A minibinder for a bacterial polymerase beta nucleotidyltransferase domain-containing protein

The binder covered a surface of acidic helix and strand residues flanked by hydrophobic patches. This surface belonged to a bacterial polymerase beta nucleotidyltransferase domain-containing protein, and the 63-residue binder met it with its second helix and C-terminal tail. All structures and outcomes described here were computed, and none was tested experimentally.

Target sequence: MKKMPLQPAELEQVLYVFKQYPMVLNATLFGSRAKGTHTERSDIDIALTGPIDALNAEAIAAELEELPLPYRFDVQALNSITYEPLLEHIKRVGIEIYSRLS

Starting binder sequence: MTPEEEAIERIIERAKTLKTLLEMLARSSGKMNRKKLILRIRFVIREIQRIIKYELLGEVNER

Design 1. R50E+E62L+R63M altered the helix and tail. Binder R50 had formed a salt bridge with target D74, hydrogen-bonded to the V75 backbone and rested against Q76. In the tail, E62 had grazed target K35 and R92, while the R63 backbone bonded to K35. Predicted affinity decreased sharply, and no reliable binding position emerged. Placing a carboxylate beside target D74 was a likely cause.

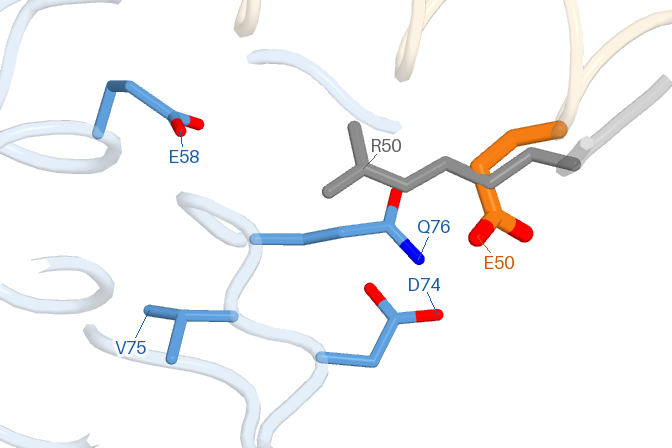
R50E near target D74, V75 and Q76, with the old side chain gray, the new one orange and target residues blue. In every panel, a dashed line is a polar contact in that particular model; some don't hold up in repeat predictions, and the text doesn't count them.

Design 2. R46L+E62Y+R63Q changed the same tail positions along with binder R46, which had paired with target E65 and hydrogen-bonded to the F73 backbone. This was a much poorer predicted binder, with an uncertain placement. Leucine can make neither polar interaction, which probably contributed.

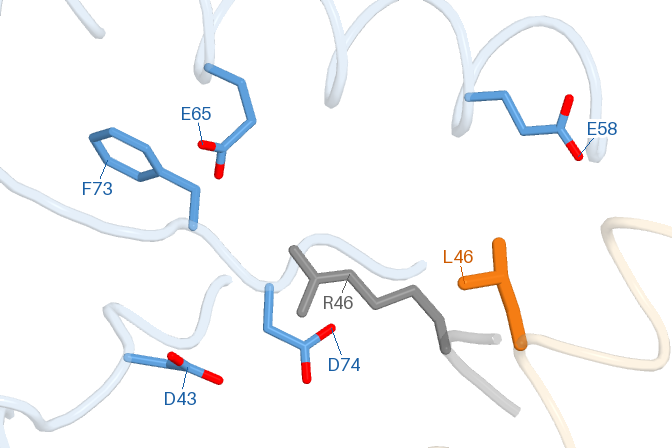
R46L beside target E58, E65 and F73.

Design 3. V60T+N61H+E62R was confined to the tail, where V60 had lain against target P85, L86 and H89, and N61 and E62 had made only glancing contacts. The combination was computed to be unfavorable. The complex was poorly defined, but threonine may have been too polar for the patch, or arginine repelled by target K35 and R92.

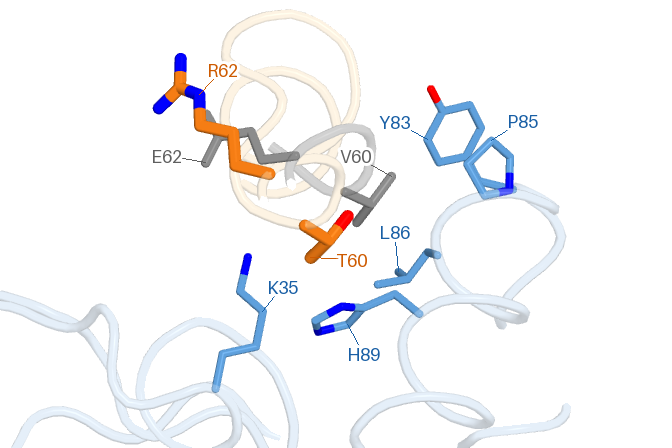
V60T and E62R with target K35, P85, L86 and H89.

Design 4. Y54V+R63E replaced the binder's aromatic contact with target Y83 and L86, and its terminal residue beside target K35. The pair was predicted to be strongly deleterious, leaving the binding mode unresolved. Valine was probably too short to cover the patch, and its branched side chain is also less suited to a helix.

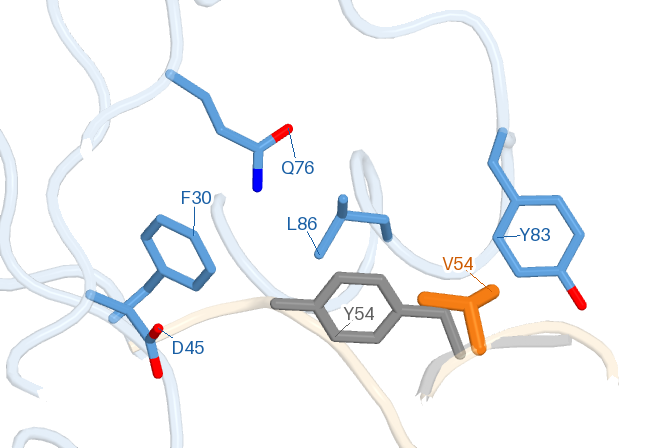
Y54V, overlaid on the earlier design's pose, near target Y83 and L86.

Design 5. L39H+R63Q combined another terminal replacement with one at binder L39, which had leaned on target E58 and A59. Predicted affinity decreased. New contacts could not be assigned, although a polar ring plausibly fitted this helical surface less well than leucine.

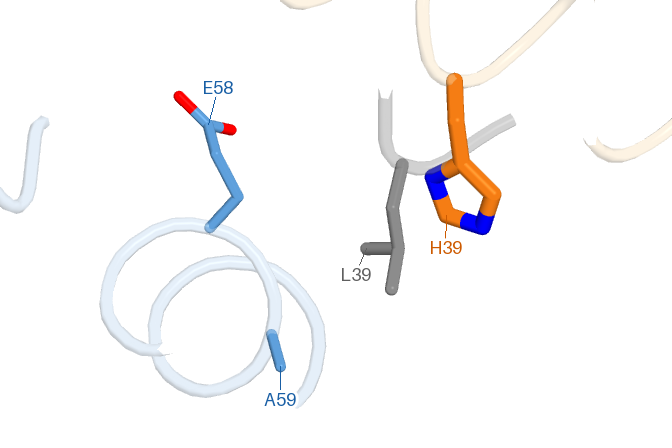
L39H opposite target E58 and A59.

Design 6. R46Y+Y54V exchanged the arginine that reached target E65 and F73 and the tyrosine that covered target Y83 and L86. The result was computed to be highly unfavorable, with no dependable pose. Polar bonding and hydrophobic packing may both have suffered.

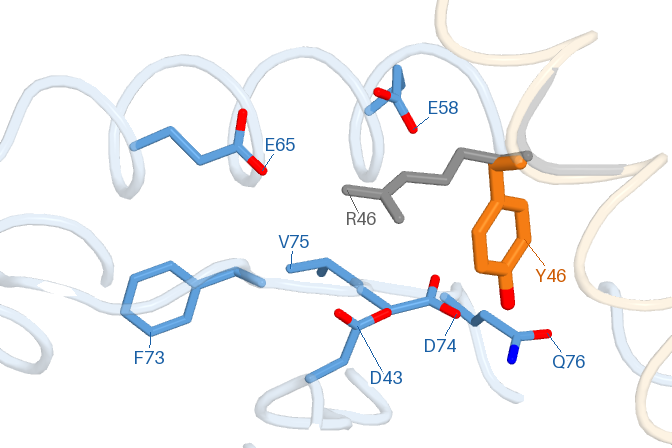
R46Y, superimposed on the earlier design's pose, with target E65, F73 and D74.

Design 7. R46M+R63P again altered the binder's partner for target E65 and F73, together with the residue whose backbone bonded to target K35. It gave a poorer predicted binder that could not be placed reliably. Methionine is long and flexible but uncharged, suggesting that reach alone was insufficient, although the proline could also have mattered.

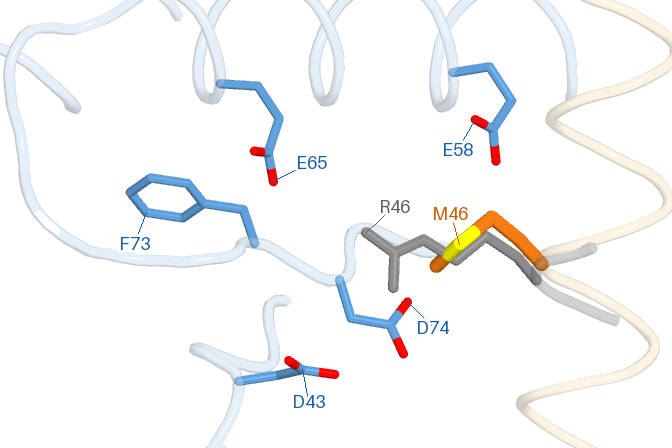
R46M among target E58, E65 and F73.

Design 8. R46N+K53T+N61T replaced the binder residues that formed salt bridges with target E65 and D45, and one that brushed target P85. Predicted affinity fell steeply, and the arrangement of the complex became doubtful. Short, neutral side chains presumably could not stand in for long cations on this acidic surface.

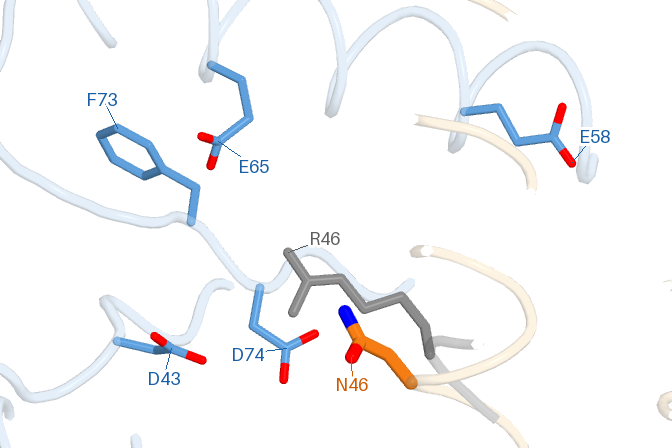
R46N near target E65, F73 and D74.

Design 9. G30D+Y54R+V60F involved a binder loop glycine with no lasting target contact, and the residues covering target Y83, P85, L86 and H89. The set was predicted to be severely deleterious and yielded no trustworthy pose. Arginine may have suited the hydrophobic patch poorly, and phenylalanine may have been too bulky. The starting binder remained the best design so far.

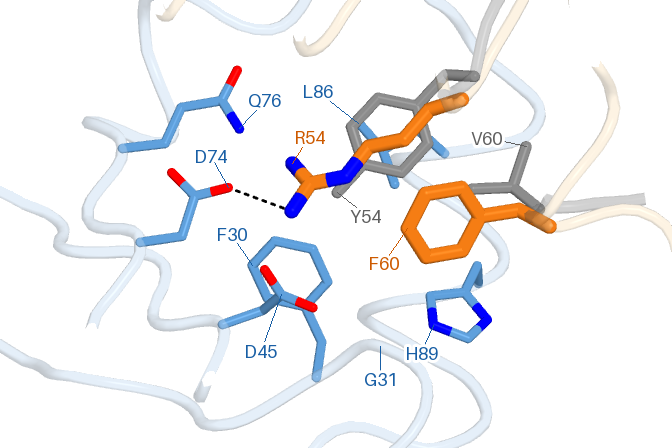
Y54R and V60F with target F30, L86 and H89.

Design 10. K36Y+K53R replaced two binder lysines: K36 had no steady target contact, and K53 had paired with target D45. Predicted affinity increased, and both replacements were carried forward in the best design so far. Y36 now packed against target L55, while R53 formed salt bridges with target D43, D45 and D74. Arginine's broad guanidinium group can engage several carboxylates at once, and tyrosine adds packing surface, so either or both could explain the gain.

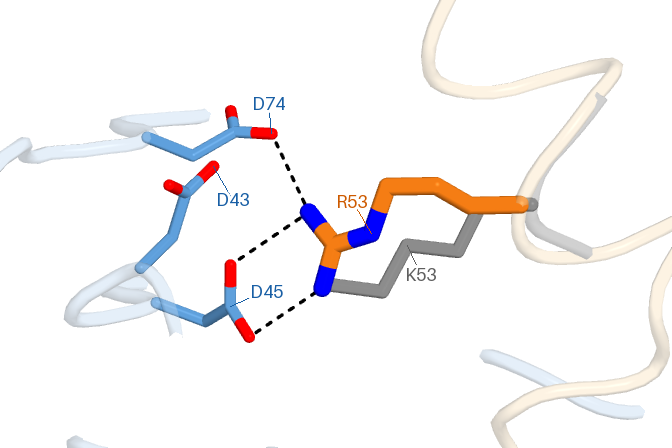
K53R with target D43, D45 and D74.

Design 11. R46G+R50M+Y54Q was made on design 10. There, binder R46 had engaged target E58, E65 and F73; R50 had met D74, V75 and Q76; and Y54 had covered Y83 and L86. The variant was a far poorer predicted binder, without a well-defined interface. Lost charge and aromatic packing were likely reasons, and glycine may have loosened the helix.

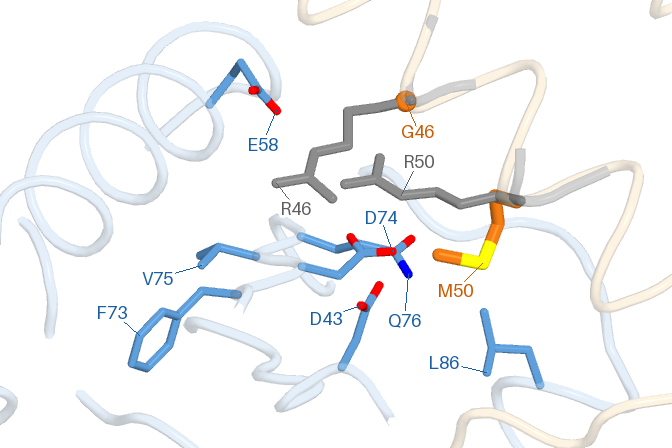
R50M and R46G, laid onto the earlier design's pose, near target E58, F73, D74 and V75.

Design 12. L39V+R42V+F43N changed residues facing a target helix. Binder L39 had touched target L55, E58 and A59; R42 had lain on A62 and paired with E58 and E65; and F43 had met A54 and E58. The replacements were computed to be very unfavorable. The pose was uncertain, but the smaller side chains probably left gaps and gave up the salt bridges.

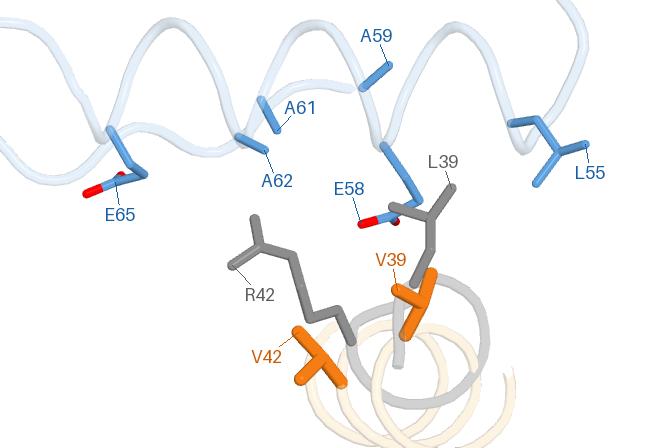
R42V and L39V facing target L55, E58, A59, A62 and E65.

Design 13. L39N+R53S+E55D altered the binder's leucine on target L55, E58 and A59, its arginine at the target's aspartate cluster, and its glutamate against target Y83. A large decrease in predicted affinity followed, with no credible placement. Reduced hydrophobic packing and the loss of the arginine's charge were both plausible causes.

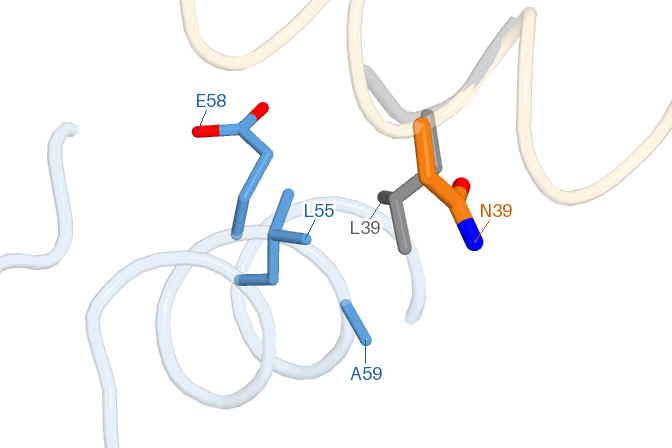
L39N, overlaid on the earlier design's pose, beside target L55, E58 and A59.

Design 14. F43V+N61D+E62S replaced the binder's phenylalanine on target A54 and E58, and two tail residues that skimmed target P85, K35 and R92. The combination was predicted to be beneficial and became the best design so far. V43 contacted target A54, L55 and E58, and binder R46 gained packing against E58. D61 only grazed target Y83 and P85, and S62 had no persistent partner. A smaller aliphatic residue may have let the helices fit together better, although its effect was not separated from the tail changes.

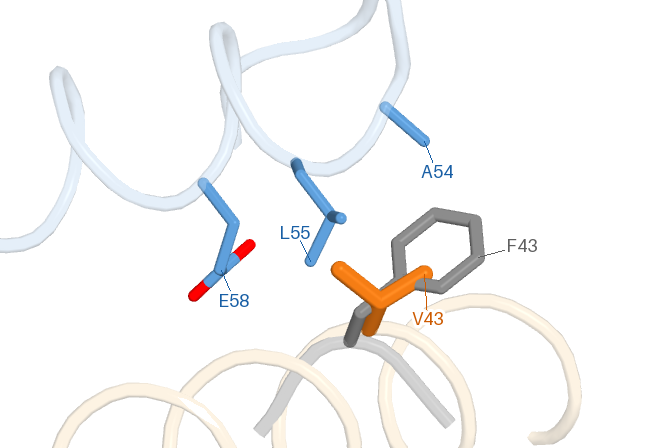
F43V against target A54, L55 and E58.

Design 15. V43L+R46K+R63N was built on design 14. Binder V43 had touched target A54, L55 and E58; R46 had paired with E58, E65 and D74 and bonded to the F73 backbone; and R63 had sat near the like-charged K35. This was a better predicted binder, and all three replacements were kept. L43 retained valine's partners, K46 kept the E58 salt bridge and F73 hydrogen bond, and N63 lightly touched target K35, T37 and R92. Unlike the earlier replacements of R46, lysine preserved the charge, which may explain why it was tolerated. The gain could have come from fuller packing by leucine or less repulsion at the terminus, but the contacts did not settle this.

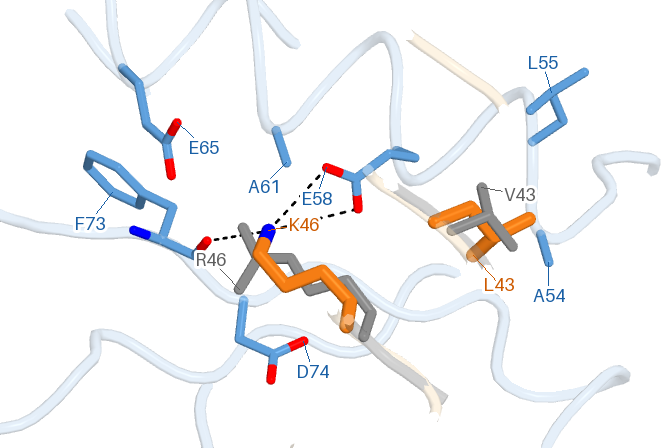
R46K and V43L with target A54, L55, E58 and F73.

Design 16. R50L+E59Y+V60N changed binder R50, which had engaged target D74, V75 and Q76; binder E59, which had brushed target K35; and binder V60, which had covered target P85, L86 and H89. Predicted affinity dropped far below that of design 15. L50 made only faint contact with D74 and Q76, and neither Y59 nor N60 held a steady contact. Elsewhere in the binder, K46 moved its hydrogen bond from target F73 to V75 and paired with D74, R40 left target L55, and D61 met target H89. These adjustments apparently could not offset the lost strand bonds and valine packing.

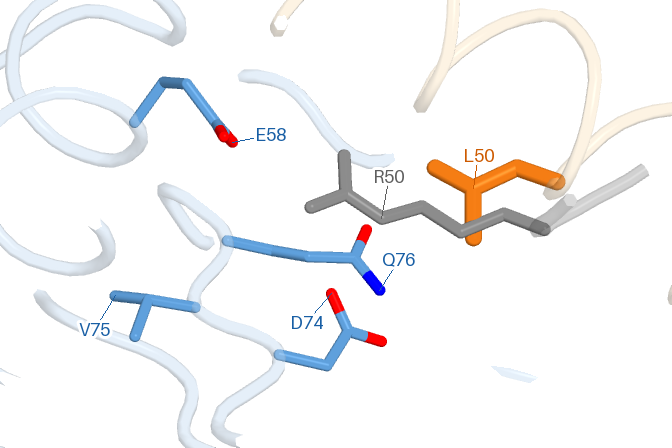
R50L near target D74, V75 and Q76.

Design 17. L43E+Y54V, also made on design 15, replaced the binder's leucine on target A54, L55 and E58 and its tyrosine on target Y83 and L86. It was computed to be strongly unfavorable, and the binding mode was unclear. Glutamate would face nonpolar residues and a like charge, while valine probably again fell short of the patch that tyrosine had covered.

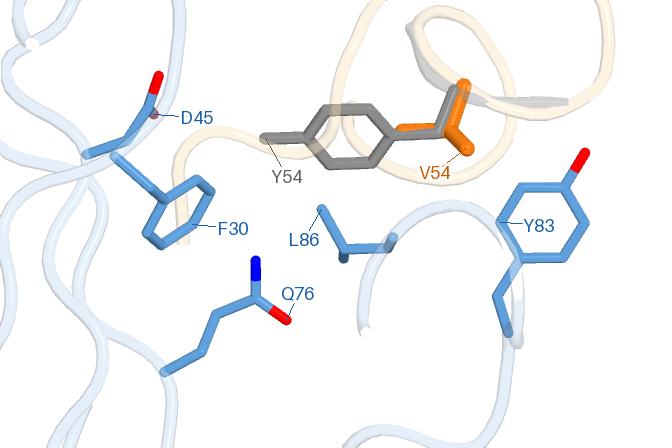
Y54V, superimposed on the earlier design's pose, with target F30, Y83 and L86.

The best design overall was design 15, a far better predicted binder than the start, from which it differed by K36Y+F43L+R46K+K53R+N61D+E62S+R63N.

Final binder sequence: MTPEEEAIERIIERAKTLKTLLEMLARSSGKMNRKYLILRIRLVIKEIQRIIRYELLGEVDSN

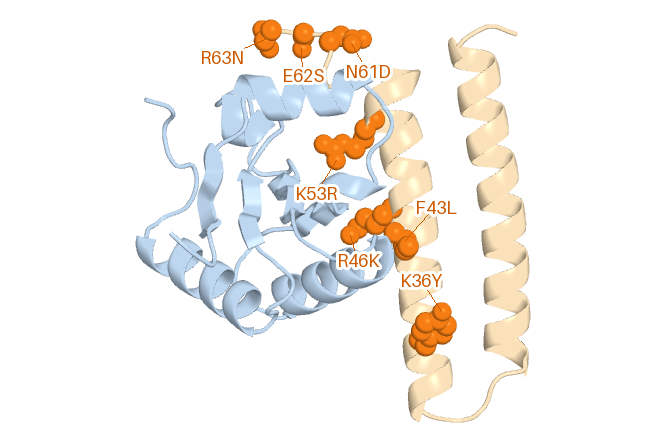
The final complex, with the target pale blue, the binder pale orange and side chains that differ from the start as orange spheres.

The predictions favored a row of long, positive binder side chains across the target's acidic center: R42 toward E58 and E65, lysine or arginine at 46 toward E58 and the F73 backbone, R50 toward D74 and the V75 backbone, and R53 toward D43, D45 and D74. They also favored hydrophobic packing on either side. Binder Y36, L39 and an aliphatic residue at 43 covered the helix around target L55, while binder Y54 and V60 covered the patch around target L86. Binder positions 61 to 63 accepted small polar residues. Because replacements always came in groups, these individual preferences remain inferences. The changes to avoid, as predicted, were removing positive charge at 42, 46, 50 or 53, putting polar residues at 39, 43 or 60, and giving up the aromatic ring at 54.